Biochemist: What is the target, and where is the site?

Structural biologist: It is a glutaredoxin domain-containing protein from Alcanivorax. The site spans its C-terminal helix and the neighbouring strands. All structures and binding effects here are computed, not measured, and may be mistaken.

Biochemist: The target sequence is: MKRLVTKWKRWFQGSDSPALGRSPAQQRTLDQAGENLTLFFFPSCPFCRKVLREIEHMQLTIECRNIRQDVGARDALKAGGGRTTVPCLLISEGEQVQWLYESSDIVRFLRAWSASVLSG

Our starting design, an 89-residue helical minibinder, is: SEEEREERRRERLLAEIETLLTMVEALAQISSNKKKIAWLFVELANLEKAIEEKEESAEEAAEELEALEEFLTALMIETAKDRAAKAAQ

Structure prediction before any mutation:
Amino acid sequence: MKRLVTKWKRWFQGSDSPALGRSPAQQRTLDQAGENLTLFFFPSCPFCRKVLREIEHMQLTIECRNIRQDVGARDALKAGGGRTTVPCLLISEGEQVQWLYESSDIVRFLRAWSASVLSG
Amino acid sequence: SEEEREERRRERLLAEIETLLTMVEALAQISSNKKKIAWLFVELANLEKAIEEKEESAEEAAEELEALEEFLTALMIETAKDRAAKAAQ
Repeated sequence: MKRLVTKWKRWFQGSDSPALGRSPAQQRTLDQAGENLTLFFFPSCPFCRKVLREIEHMQLTIECRNIRQDVGARDALKAGGGRTTVPCLLISEGEQVQWLYESSDIVRFLRAWSASVLSG
Repeated sequence: SEEEREERRRERLLAEIETLLTMVEALAQISSNKKKIAWLFVELANLEKAIEEKEESAEEAAEELEALEEFLTALMIETAKDRAAKAAQ
């Protein structure tokens, strides 16, 4: 009983989940595109943890900068985004630079963005 | 009252923004233009927030939303043309 339940959970969790349905080539494409994204956060923030859980669930490779341990990250967020609130996602697509606040918007964005990346 | 009419205008704009966000999410499933998808999503999300926080008038928000809707229309046309070109190969 215990081993069967654990086996089922691994099937539906993380990178082992069939629900993602990604080939290795698709995952490499997504990882490369993820280099254009940076999440600003701090670990004890519940809204940040919501976004981090979604990143893990979707198996995304995104740079995460802790604004309470990295002064450069806090300064970059203030200078670029205009506010030091987190979570905040920096989106750098070529010359296009955007700052997206709000955990629910970031989660919806990541789902739409990843779908578009894989549509290529 | 004027305040009630302004609030109803905001409610309509928010509902329209949510419709457009849903369309962007659907378009993302078939469009490989991640730059334009990202830009449009973020602009709609920021406009939604600005309306919710009353950072601008309903009239100003309506003008911005009209421009974003035009952008979405252009992106849908671009996506349709790209898909038609692929089908012809």

How do they meet?

Structural biologist: The binder's first helix runs past the target's Arg108, Ala112 and Ser116, while its second covers Phe109 and the strand residues Gln98 and Leu100. Each step mutates the template, meaning the best design so far, and is judged against it.

Biochemist: We begin in the binder's second helix, with valine 42 to alanine.

Structural biologist: Predicted affinity is much lower. Val42 nestles against the target's Gln98, Leu100 and Phe109, and the variant has no reliable placement. Losing two methyl groups probably leaves a gap in this hydrophobic patch.

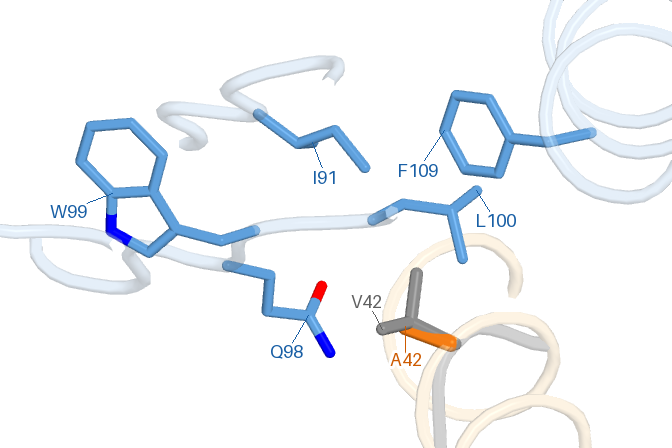
Valine 42 to alanine, overlaid on the template's pose near Gln98, Leu100 and Phe109, with the old side chain gray, the new orange and target residues blue. Only one of the repeated predictions is pictured each time, with dashes for its possible hydrogen bonds; only those that persist from model to model count as bonds in the text.

Biochemist: And next door, glutamate 43 to tyrosine?

Structural biologist: Predicted affinity is essentially unchanged, so the template stays. Either side chain only grazes the target's Gln98, so the ring seems to add little. The binder's Lys35 loses its backbone hydrogen bond to Gln96, at no evident cost.

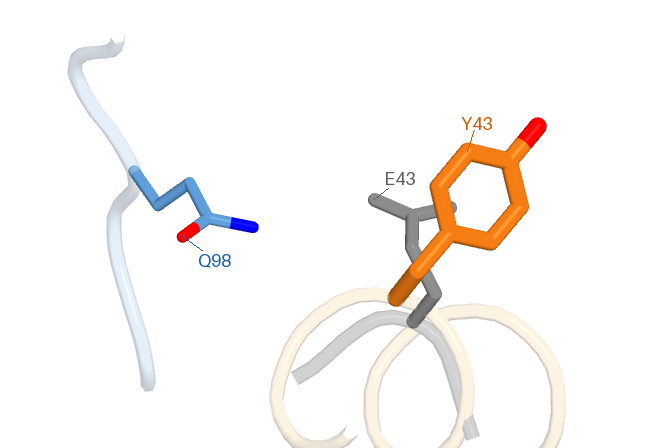
Glutamate 43 to tyrosine beside the target's Gln98.

Biochemist: What about glutamate 25 to aspartate, in the first helix, with serine 32 to asparagine in the following loop?

Structural biologist: That is a far poorer predicted binder, with no dependable pose. Glu25 forms a salt bridge with the target's Arg108, and the shorter aspartate may not reach. But Ser32 skims the target's Ser116, Ser119 and Gly120, so either mutation could be responsible.

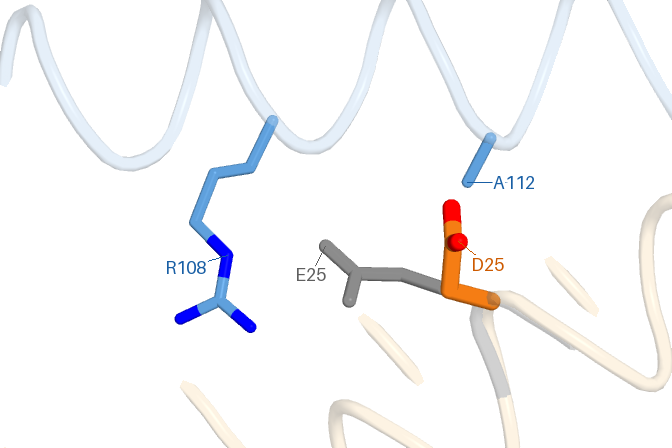
Glutamate 25 to aspartate, overlaid on the template's pose near Arg108 and Ala112.

Biochemist: Suppose we combine leucine 21 to lysine with glutamate 25 to lysine.

Structural biologist: Again predicted affinity is far lower, and the placement is uncertain. Leu21 brushes the target's Arg108 and Glu25 pairs with it. Lysines there would remove the salt bridge and probably repel the arginine, though their effects cannot be separated.

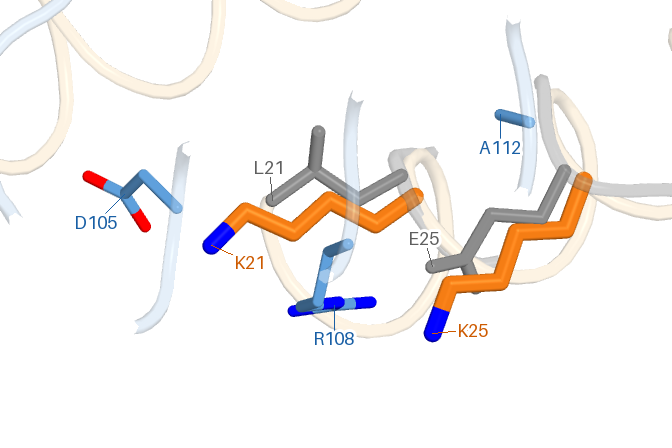
Leucine 21 and glutamate 25 to lysine, overlaid on the template's pose near Asp105, Arg108 and Ala112.

Biochemist: Next, alanine 15 to valine in the first helix, plus threonine 73 to glutamate in the third.

Structural biologist: This is a better predicted binder and becomes the template. Neither original residue holds a steady contact, nor does Val15. Glu73, however, lies against the target's Leu4 and pairs with Lys7, while the binder's Glu16 and Leu20 meet Met1, and Met23 meets Trp8. Engaging the target's basic N-terminal segment may help, but neither mutation can take sole credit.

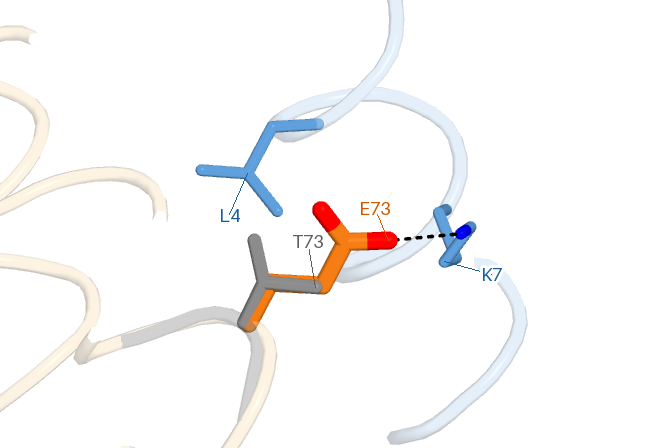
Threonine 73 to glutamate near Leu4 and Lys7, with the old binder overlaid on the new pose.

Biochemist: How does tryptophan 39 to lysine fare, in the second helix?

Structural biologist: Predicted affinity is higher, and we keep Lys39. Trp39 rests on the target's Gln96 and has a backbone hydrogen bond to Gln98; lysine merely skims both. The binder's Lys49 also moves clear of the target's like-charged Arg83, trading its Glu102 salt bridge for packing. A flexible polar residue may suit this polar edge, but the contacts don't clearly explain the gain.

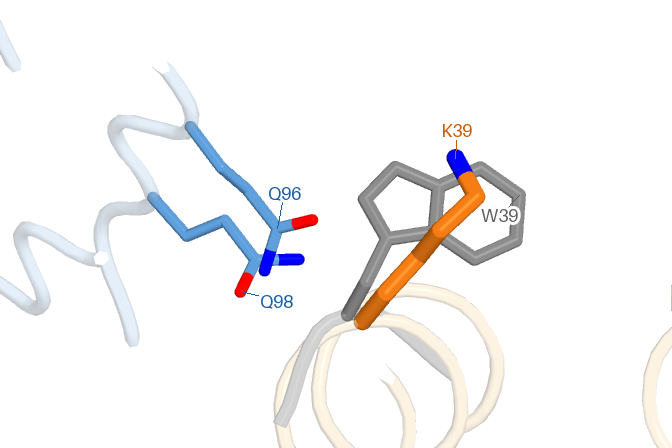
Tryptophan 39 to lysine beside the target's Gln96 and Gln98.

Biochemist: Back in the first helix, threonine 22 to glutamine?

Structural biologist: It makes a much poorer predicted binder, without a trustworthy pose. Thr22 has only slight contact with the target's Arg108. A longer side chain might disturb the salt bridges around that arginine, but this is conjecture.

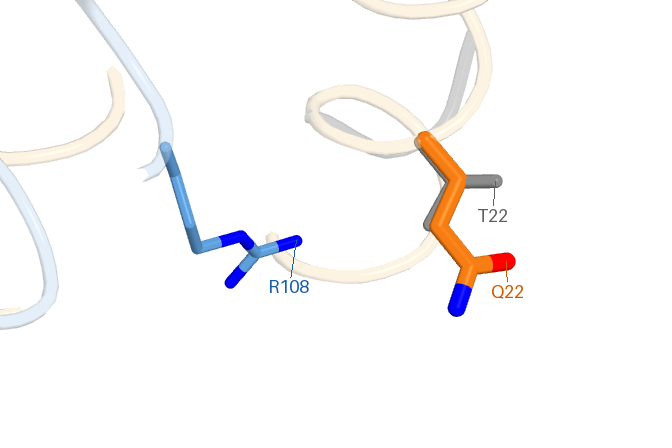
Threonine 22 to glutamine near the target's Arg108.

Biochemist: And threonine 19 to glutamate, one turn earlier?

Structural biologist: Predicted affinity is lower. Thr19 sits against the target's Met1, whereas glutamate finds no steady partner. The binder also loses packing from Glu69 to Leu4 and Lys34 to Glu93, and a salt bridge Glu73 makes with Arg3 in this template. The added charge may unsettle the target's N-terminal segment.

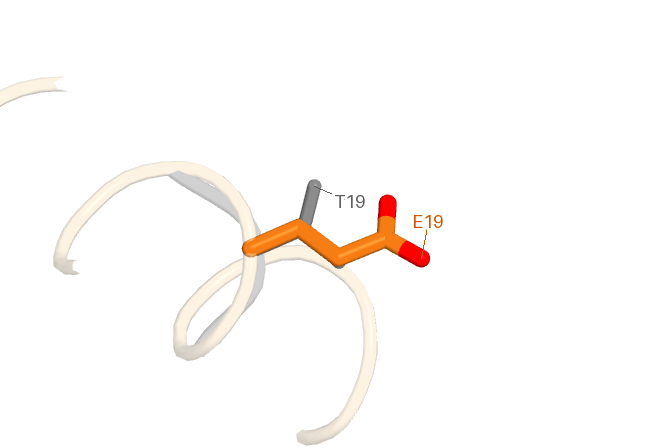
Threonine 19 to glutamate, with the old binder overlaid on the new pose.

Biochemist: What happens with alanine 26 to glutamate?

Structural biologist: We get much lower predicted affinity. Glutamate keeps alanine's contact with the target's Trp8 and adds a hydrogen bond to it. The binder's Leu27 gains Trp8 and Met76 gains Phe12, but Ile30 loses Trp11 and Glu73 its Arg3 bridge. Placing a charge among aromatic rings may cost more than the hydrogen bond repays.

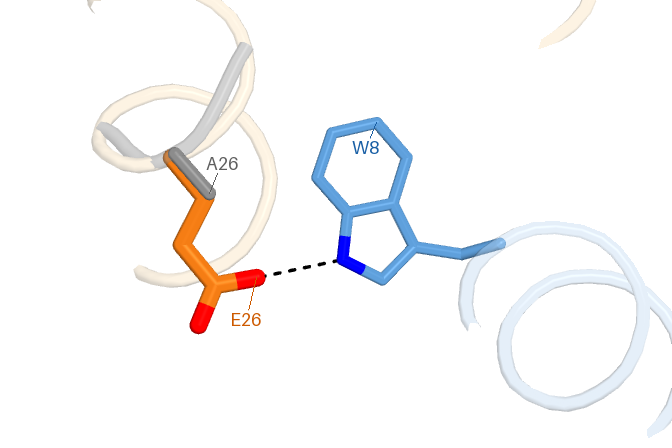
Alanine 26 to glutamate beside the target's Trp8.

Biochemist: Now alanine 26 to glutamate together with lysine 34 to proline, at the start of the second helix.

Structural biologist: The pair is a poorer predicted binder than the template, though less so than Glu26 alone. Glu26 again bonds to the target's Trp8 and also touches Phe12. Pro34 lies against the target's Ser116 and Val117 but lacks lysine's Glu93 salt bridge and backbone hydrogen bond to Ser116. Nearby bonds to Ser119 and Gln96 vanish too, so the contacts leave the smaller decline unexplained.

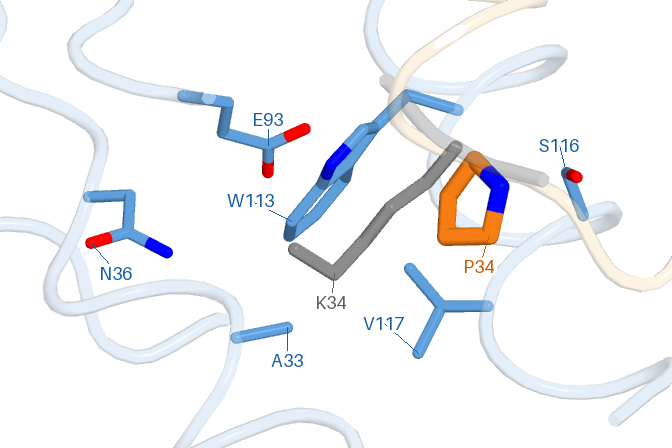
Lysine 34 to proline near the target's Glu93, Ser116 and Val117.

Biochemist: What of glutamate 16 to lysine with lysine 39 to arginine?

Structural biologist: Predicted affinity ends up far lower. Lys16 loses glutamate's contact with the target's Met1, the binder's Leu20 loses Met1 too, and Met23 leaves Leu4 and Trp8. Arg39 only grazes Gln98. The basic N-terminal segment may be repelled by Lys16, but neither mutation is isolated.

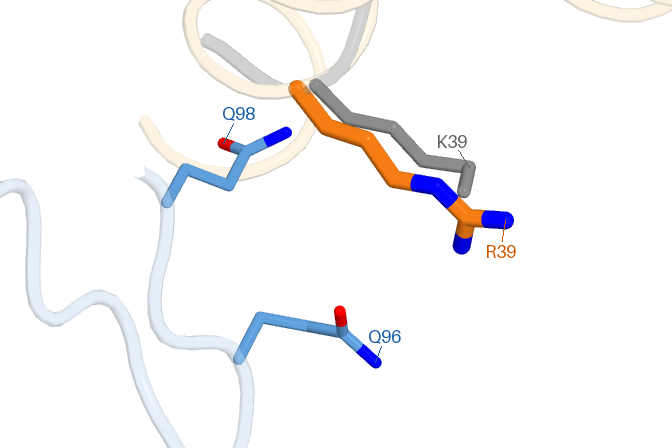
Lysine 39 to arginine near the target's Gln96 and Gln98.

Biochemist: Then alanine 28 to histidine with isoleucine 37 to asparagine, one in each of the first two helices?

Structural biologist: A far poorer predicted binder results, and its pose is unresolved. Ala28 fits against the target's Ala112, with backbone hydrogen bonds to Ser116 and Ser119, while Ile37 brushes Ser116. Histidine may be too bulky for so close an approach, although asparagine could also weaken the binder's own packing.

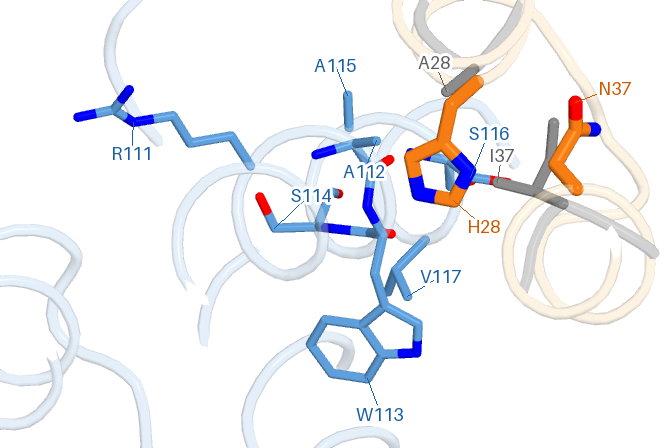
Alanine 28 to histidine and isoleucine 37 to asparagine, overlaid on the template's pose near Ala112 and Ser116.

Biochemist: How about isoleucine 30 to valine, at the end of the first helix?

Structural biologist: That gives lower predicted affinity. Ile30 touches the target's Trp11 and Phe12, but valine reaches only Phe12, so the lost aromatic contact is a plausible cause. The binder's Lys49 also swaps packing against Glu102 for a salt bridge.

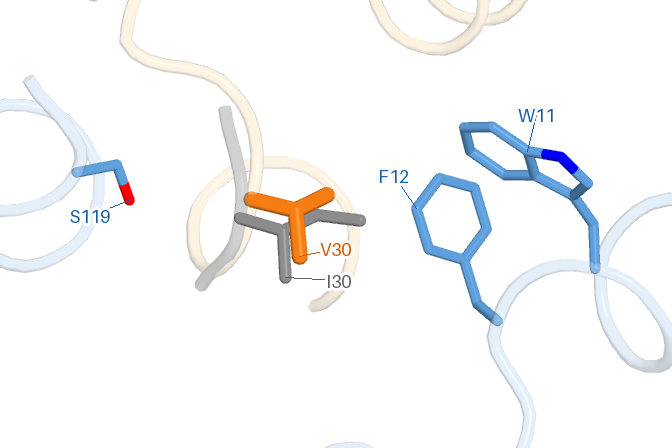
Isoleucine 30 to valine near the target's Trp11, Phe12 and Ser119.

Biochemist: And glutamate 18 to tryptophan, earlier in that helix?

Structural biologist: Predicted affinity is much lower, and no convincing pose emerges. Glu18 forms a salt bridge with the target's Arg108, which a bulky neutral ring cannot replace. This single mutation suggests the charge pair matters.

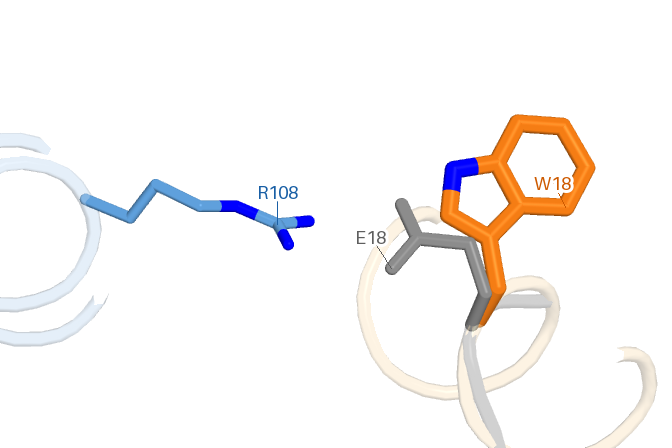
Glutamate 18 to tryptophan, overlaid on the template's pose near Arg108.

Biochemist: Further along the second helix, what does glutamate 53 to arginine do?

Structural biologist: It yields a better predicted binder, our new template. Glu53 has no steady partner, whereas arginine forms a salt bridge with the target's Glu102. That attraction apparently outweighs the nearness of the target's positive Arg83.

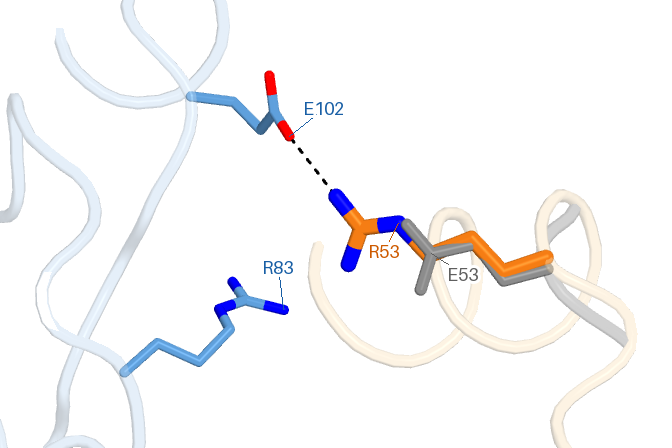
Glutamate 53 to arginine beside the target's Arg83 and Glu102.

Biochemist: And isoleucine 30 to valine on this template?

Structural biologist: Predicted affinity is about the same, so Ile30 stays. Here isoleucine only skims the target's Ser119, while valine touches Phe12. With no Trp11 contact to lose, shortening the side chain may cost little.

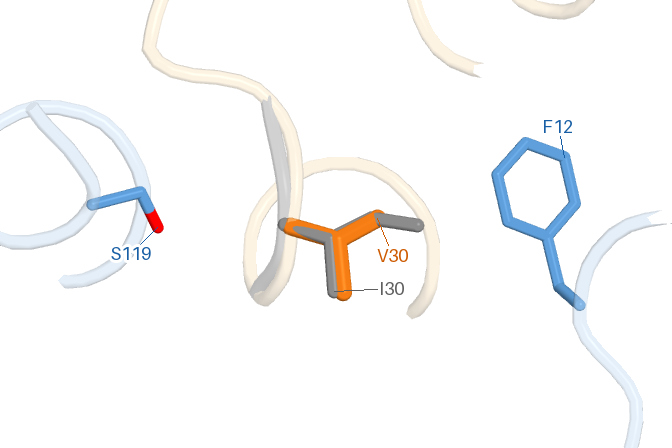
Isoleucine 30 to valine near Phe12 and Ser119, with the old binder overlaid on the new pose.

Biochemist: Which design is best overall?

Structural biologist: The one carrying Val15, Lys39, Arg53 and Glu73. It is a far better predicted binder than the start, with a confidently modelled interface. Its sequence is: SEEEREERRRERLLVEIETLLTMVEALAQISSNKKKIAKLFVELANLEKAIERKEESAEEAAEELEALEEFLEALMIETAKDRAAKAAQ

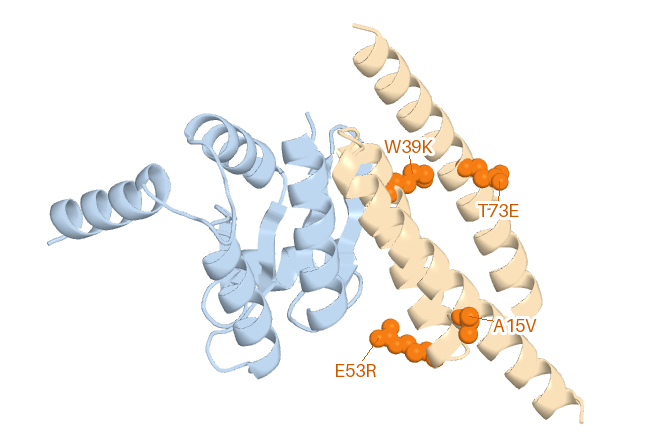
The final complex, with the target pale blue, the binder pale orange and side chains differing from the start as orange spheres.

Biochemist: So what does this target want from a binder?

Structural biologist: The predictions favor glutamates at binder positions 18 and 25 facing Arg108, and a hydrophobic centre where Ala38, Phe41 and Val42 cover Phe109. Position 28 seems best kept small, letting the backbone approach Ser116 and Ser119. At the edges, they favor Lys34 facing Glu93, Lys49 facing Asp105, Arg53 facing Glu102, and lysine over tryptophan at 39. Val15 and Glu73 help as a pair, but contacts with the target's N-terminal segment vary and are absent from the final interface, so I trust them less.

The predictions argue against shrinking Val42, replacing Glu18, putting glutamine at 22, adding glutamate at 19 or 26, and, more tentatively, bringing positive charge near Arg108.